Q: A lone histidine sits in a loop at this site, close to a pair of arginines. The target is a CheW-like domain-containing protein from Legionella, and the binder is a nanobody.

Target: MQFEKNIEYSQLRLSKIVEEKQAFIRFVMCGSYYALDFQHVNEVVEIPVITPYPETIPGHLGVVNLSGQILPVLDFTGEYIKINRISSLQNSGLLLVVNFTKDNPFGLIIKHPRRVEAAKKLLTSSTINIDGLPVRILRQCDFDSKENES

Starting nanobody: DVQLVESGGGSVQAGGSLRLSCAASGKTSRIFAMGWFRQAPGKEREGVAAGLRGLGFTYYADSVKGRFTVSLDNAENTVYLQMNSLKPEDTALYYCAAAEELGYRKLPPEDYAYWGQGTQVTVSS

What are the answers based on?

A: All structures and binding effects here are predicted, not measured. Numbering runs sequentially along each chain, without an antibody scheme. Swaps are always in the nanobody, and each round is compared with the parent sequence, the best design so far.

Q: The first round is Tyr104→Ile/Lys106→Phe in CDR3. Tyr104 rests on target Asn91, while Lys106 grazes target Glu46 and Leu94. Is it an upgrade?

A: It's a large predicted downgrade. No reliable binding arrangement emerges, and neither swap can be singled out.

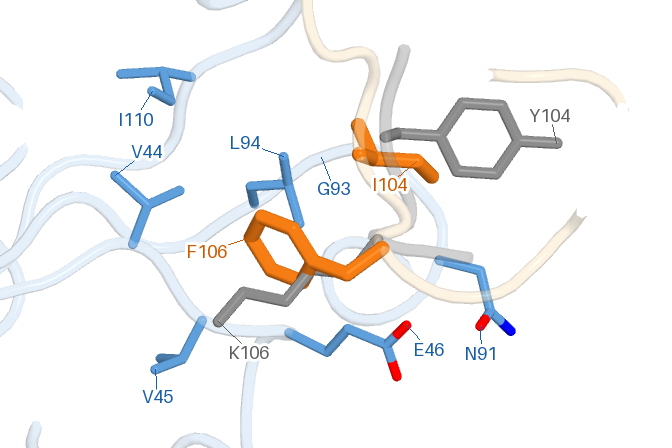
Tyr104→Ile/Lys106→Phe overlaid on the parent's pose near target Glu46, Asn91 and Leu94, with old side chains gray, new ones orange and target residues blue. These views use one predicted model apiece and draw its polar contacts as dashes; the description keeps to bonds found in a majority of the models.

Q: Next is Phe32→Trp/Leu52→Tyr/Tyr104→Gly. Phe32 in CDR1 nestles against target Ile25, Phe38 and Pro113 through Arg115; Leu52 in CDR2 meets target Val44, and Tyr104 target Asn91. Is this variant worse at binding?

A: Yes, far worse in the prediction, with no dependable pose. Larger rings may crowd the interface, though losing the tyrosine could also matter.

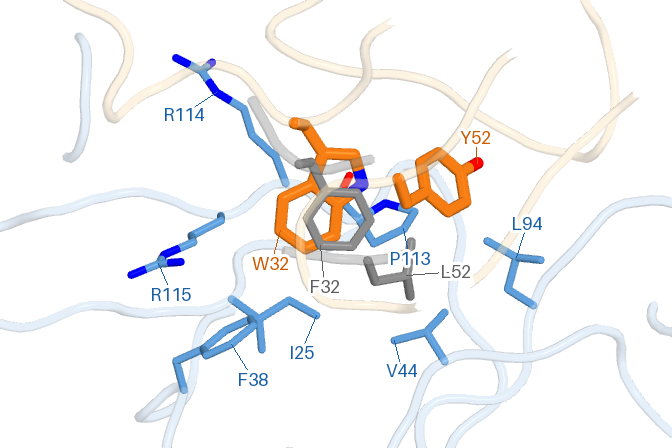
Phe32→Trp and Leu52→Tyr with target Ile25, Phe38, Val44 and Pro113.

Q: Ser29 brushes target Arg115, Phe57 covers target Val44 and Val45, and Gly103 forms a backbone-to-backbone hydrogen bond with target His112. Does Ser29→Leu/Phe57→Ala/Gly103→Leu cost us anything?

A: Yes, much predicted binding is lost, and the placement becomes uncertain. Alanine removes a hydrophobic ring and leucine restricts a flexible backbone; either could contribute.

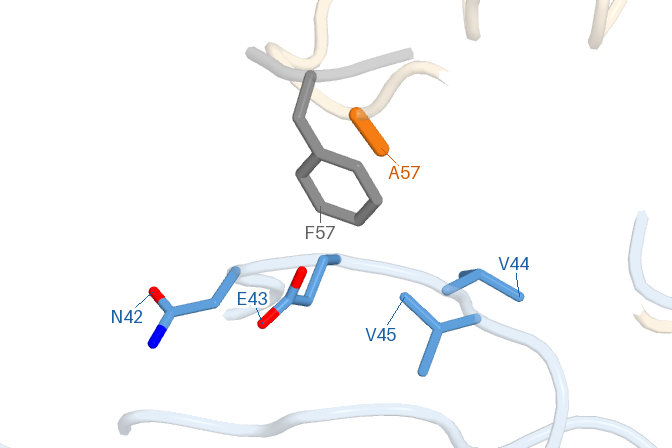
Phe57→Ala overlaid on the parent's pose beside target Val44 and Val45.

Q: Does Gly103→Met alone, at that backbone link to target His112, reduce the hold?

A: Yes, the predicted hold is reduced. Methionine leans on His112, but the hydrogen bond disappears. New contacts from binder Glu100 to target Arg114 and binder Arg105 to target Glu46 don't compensate. Glycine probably lets the backbone approach closely.

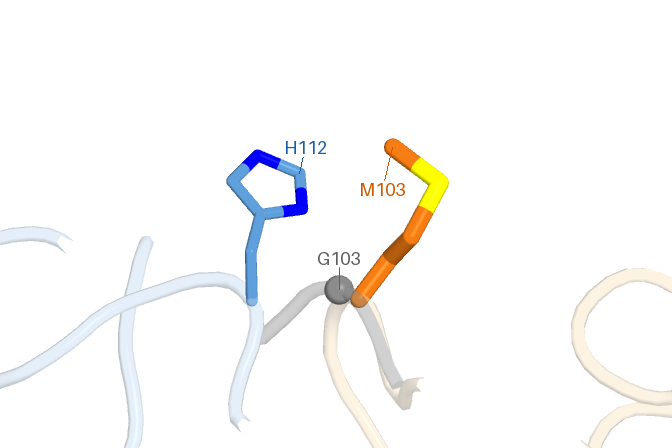
Gly103→Met beside target His112.

Q: Leu55 lies against target Phe38 and Val41, while Leu102 and Gly103 pair backbones with target Pro113 and His112. Say whether Leu55→Ile/Leu102→Val/Gly103→Leu raises binding.

A: It sharply lowers predicted binding, leaving no trustworthy pose. Replacing Gly103 is a suspect, but the two beta-branched newcomers may also fit poorly.

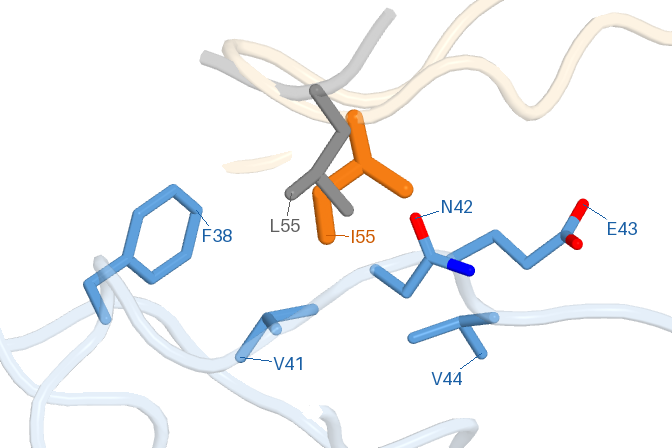
Leu55→Ile near target Phe38 and Val41.

Q: Leu52 contacts target Val44, and Arg105 skims target Asn91 and Leu94. Before I order Leu52→Ser/Arg105→Asn, does it hurt?

A: Yes, modelled binding suffers badly, and the complex is poorly defined. Serine may be too small and polar to cover the valine, though its effect isn't isolated.

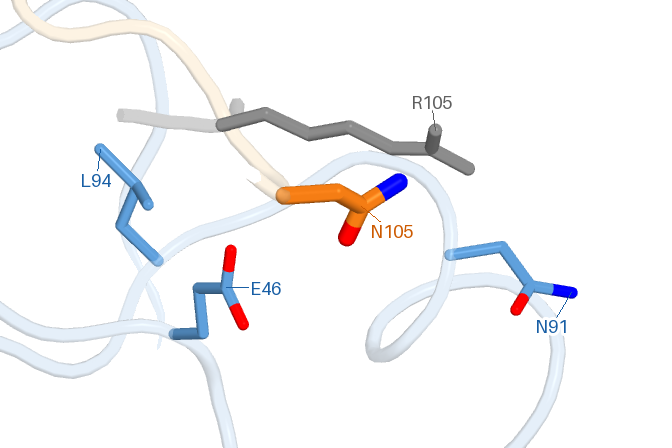
Arg105→Asn near target Glu46, Asn91 and Leu94.

Q: Is Tyr104→Val/Arg105→Ile an upgrade? Both old residues reach target Asn91, the arginine only lightly.

A: No, it's a predicted downgrade. Val104 settles against target Ser92 and Gly93, and Ile105 just reaches Asn91. Binder Phe57 leaves target Val44 and Val45 for Asn42, which may sacrifice hydrophobic burial.

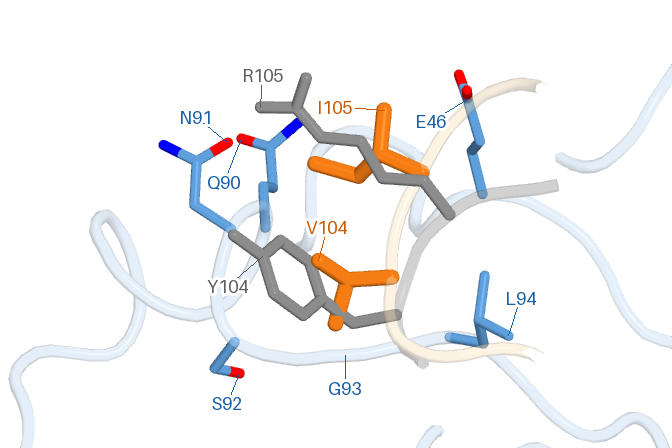
Tyr104→Val/Arg105→Ile beside target Asn91, Ser92 and Gly93.

Q: Phe57 sits on the target's two valines, and Leu102 both touches and hydrogen-bonds to target Pro113. Is Phe57→His/Leu102→Met worse at binding?

A: Yes, it is predicted to be worse. His57 hydrogen-bonds to target Glu43 and keeps Val45, but loses Val44. Met102 bonds to the backbones of target His112 and Pro113, while binder Gly103 loses its bond. That rearrangement may outweigh a new salt bridge from binder Glu100 to target Arg114.

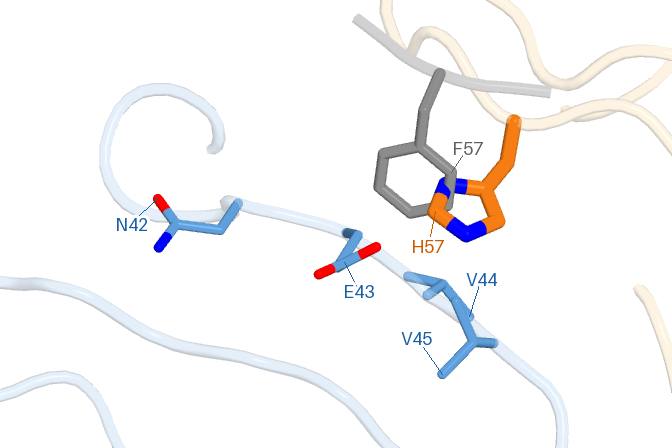
Phe57→His beside target Glu43, Val44 and Val45.

Q: Does Arg105→Ile alone cost anything, given the arginine's faint contact with target Asn91 and Leu94?

A: Yes, the computed loss is large, with no convincing pose. Such faint contacts don't explain it; isoleucine may disturb the loop's shape.

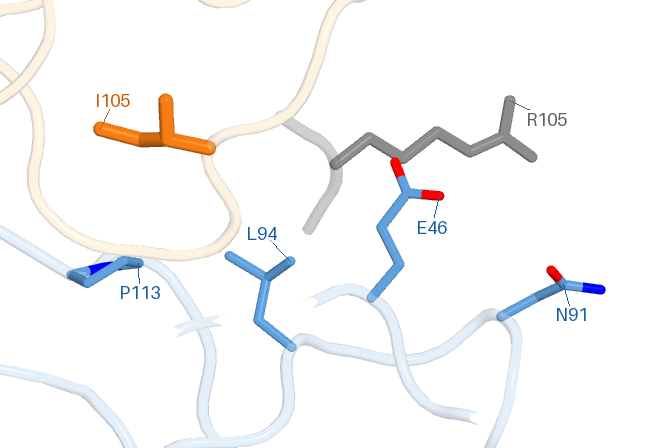
Arg105→Ile overlaid on the parent's pose near target Asn91 and Leu94.

Q: Ser29 is at the edge of target Arg115, Leu102 on target Pro113, and Lys106 just within reach of target Glu46 and Leu94. Does Ser29→Ala/Leu102→Arg/Lys106→Tyr reduce the hold?

A: Yes, the predicted hold is much reduced, and no clear pose remains. Arg102 would bring positive charge near the target's arginines, one possible cause.

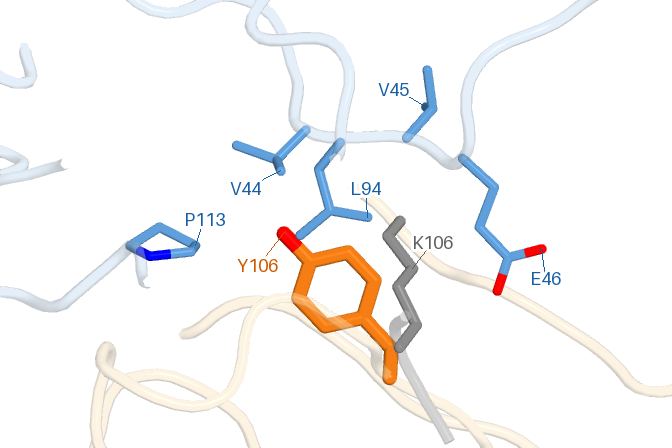
Lys106→Tyr overlaid on the parent's pose near target Val44, Glu46 and Leu94.

Q: Gly54 has no steady contact, Arg105 grazes target Asn91 and Leu94, and Lys106 grazes target Glu46 and Leu94. Say whether Gly54→Leu/Arg105→Ser/Lys106→Phe raises binding.

A: It does in the prediction, and this becomes the parent sequence. Leu54 reaches target Phe38 and Arg115, and Phe106 spreads over target Val44, Val45, Glu46 and Leu94. Ser105 makes only light contact, and binder Phe57 lets go of Val44. Added hydrophobic burial plausibly helps, but Phe106 also appeared in the first round's loss, so its neighbours seem to matter.

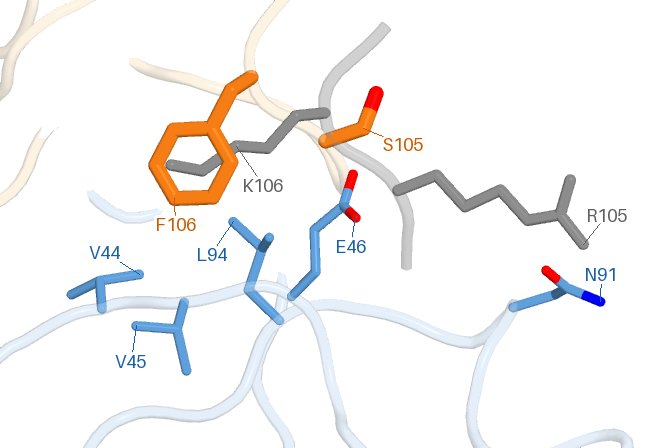
Lys106→Phe and Arg105→Ser with target Val44, Val45, Glu46 and Leu94.

Q: Lys27 has no steady contact, and Tyr104 now only brushes target Gly93 and Leu94. Before I order Lys27→Pro/Tyr104→Ser, does it hurt?

A: No, it's predicted to help, and both swaps enter the parent sequence. Ser104 tucks against Gly93, while Pro27 stays off the target. Serine may fit more easily, or proline may stiffen CDR1; their shares are unknown.

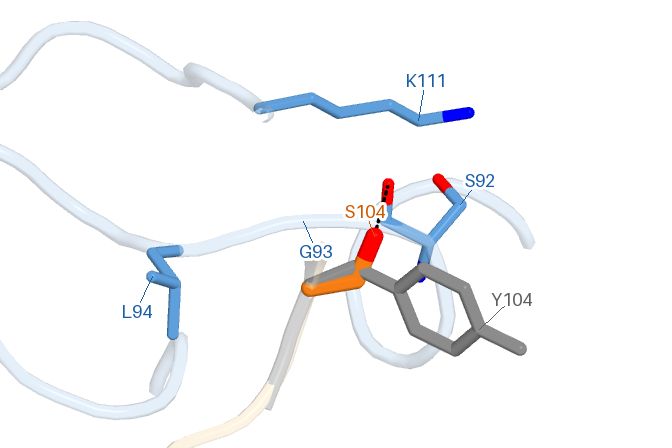
Tyr104→Ser near target Gly93, Leu94 and Lys111.

Q: Ser29 skims target Arg115, Leu52 meets target Val44, and Gly103 bonds to target His112. Is Ser29→Asn/Leu52→Thr/Gly103→Asn an upgrade?

A: No, it's a modelled downgrade. Asn29 gains a hydrogen bond to Arg115, and other contacts form at target Val44 and Glu46. But Thr52 scarcely reaches Val44, binder Leu54 and Leu55 each lose a contact, and binder positions 102 and 103 lose their backbone bonds. That broken pairing probably matters.

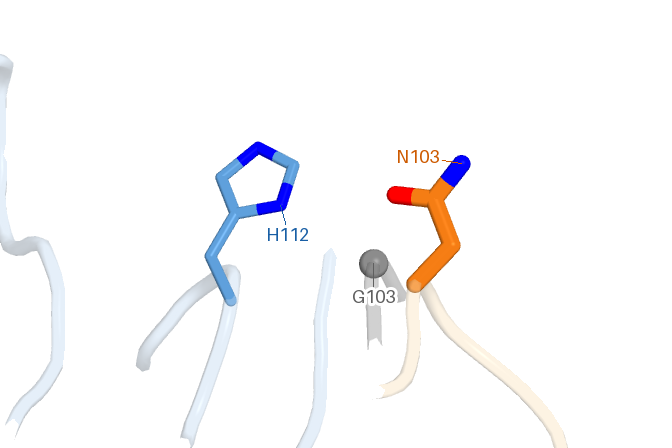
Gly103→Asn beside target His112.

Q: Phe57 now rests on target Asn42 and Glu43, and Ser105 lightly touches target Glu46 and Leu94. Is Phe57→Leu/Ser105→Gln worse at binding?

A: Yes, far worse by prediction. Leu57 contacts Glu43 and Val44, and Gln105 contacts Glu46, while binder Glu100 loses a salt bridge to target Arg114. That loss or the missing ring may contribute, but neither clearly explains the size of the drop.

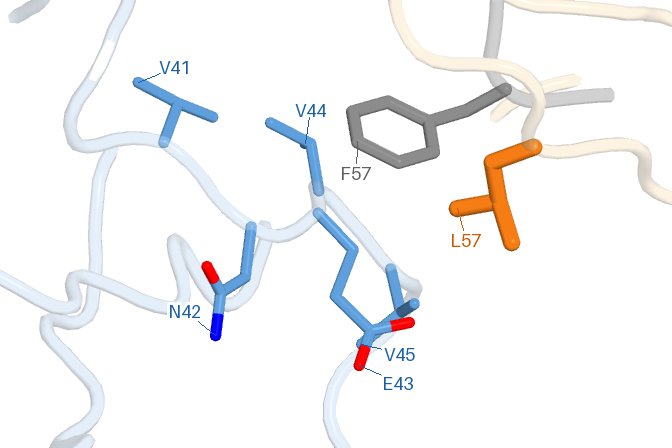
Phe57→Leu along target Asn42, Glu43 and Val44.

Q: Ser29 brushes target Arg115, and Leu54 leans on it. Glu101 forms salt bridges with target Arg26 and Arg114 and a hydrogen bond with target His112. Does Ser29→Leu/Leu54→Phe/Glu101→Asp cost anything?

A: Yes, a great deal of predicted binding. Leu29 has no steady contact, and Phe54 meets target Phe38 and Arg115. Asp101 keeps His112 and Arg114 but misses Arg26, and binder Leu102 comes off target Pro113. Aspartate may be too short to span both arginines, though it isn't tested alone.

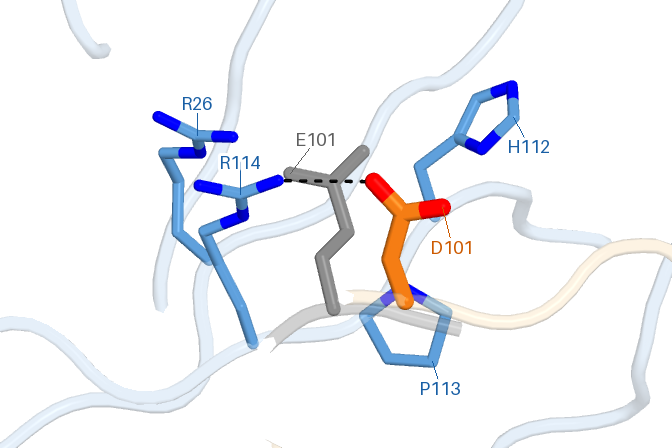
Glu101→Asp among target Arg26, His112 and Arg114.

Q: Does Phe57→Tyr, at the ring resting on target Asn42 and Glu43, reduce the hold?

A: No, the predicted hold becomes firmer, and the parent sequence takes this swap. Tyr57 covers target Val45, bonds through its backbone to Glu43, and hydrogen-bonds to the backbone of target Glu46. The hydroxyl probably anchors the ring. Meanwhile, binder Ser104 moves from target Gly93 to Lys111, and binder Phe106 loses target Val44.

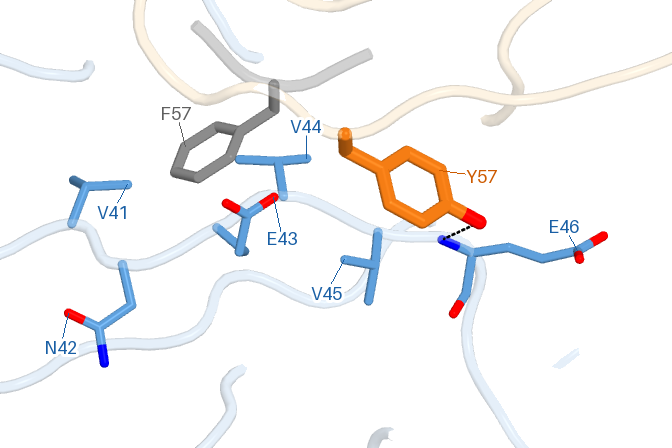
Phe57→Tyr along target Glu43, Val45 and Glu46.

Q: Phe32 touches target Ile25, Pro113 and Arg114, Gly103 bonds to target His112, and Ser104 meets target Lys111. Say whether Phe32→Trp/Gly103→Leu/Ser104→Gly raises binding.

A: It greatly lowers predicted binding, with no credible pose. Each of these new residues appeared in an earlier losing combination, so blame stays unassigned.

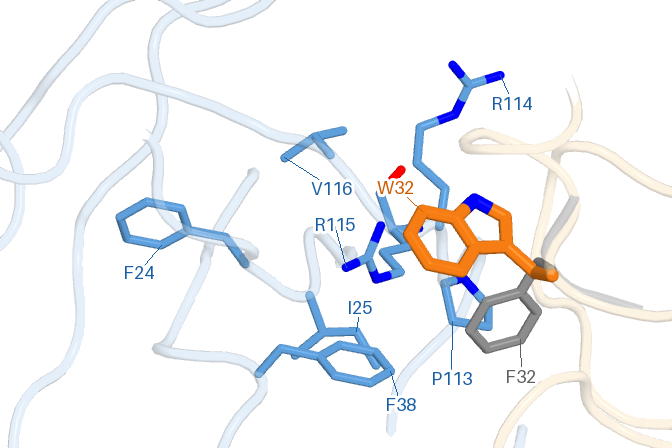
Phe32→Trp overlaid on the parent's pose among target Ile25, Pro113 and Arg114.

Q: Which design comes out best overall?

A: The one carrying Lys27→Pro/Gly54→Leu/Phe57→Tyr/Tyr104→Ser/Arg105→Ser/Lys106→Phe. It is predicted to bind far better than the start, with a confidently modelled interface.

Final nanobody: DVQLVESGGGSVQAGGSLRLSCAASGPTSRIFAMGWFRQAPGKEREGVAAGLRLLGYTYYADSVKGRFTVSLDNAENTVYLQMNSLKPEDTALYYCAAAEELGSSFLPPEDYAYWGQGTQVTVSS

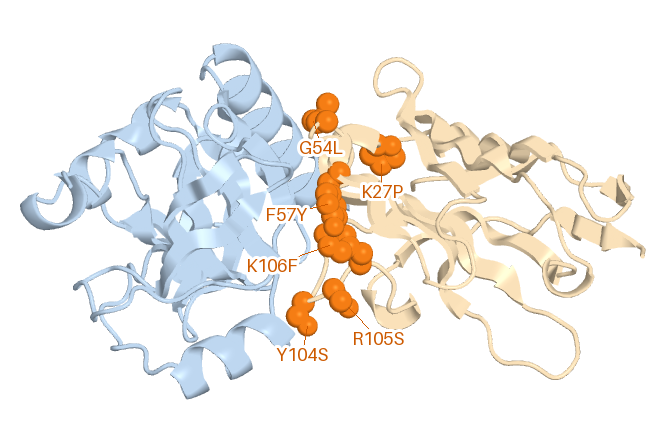
The final complex, with the target pale blue, the binder pale orange and side chains that differ from the start as orange spheres.

Q: What does this target want from a binder?

A: The predictions favor backbone pairing with target His112 and Pro113, supplied by binder Gly103 and Leu102. Beside them, binder Glu101 reaches target Arg26 and Arg114, with binder Glu100 adding another salt bridge to Arg114.

Around that core they favor hydrophobic cover: binder Phe32 on target Ile25 and Pro113, binder Leu52 on target Val44, binder Leu54 and Leu55 on target Phe38, and binder Phe106 on target Val45 and Leu94. Binder position 57 does best with tyrosine, which offers the target's Glu43 to Glu46 stretch both a ring and hydrogen bonds. Small serines suit binder positions 104 and 105 in this combination.

Single swaps argue against methionine at binder position 103 and isoleucine at 105. Evidence from combinations alone also discourages other side chains at 103, tryptophan at 32, small polar residues at 52 and a shorter acid at 101.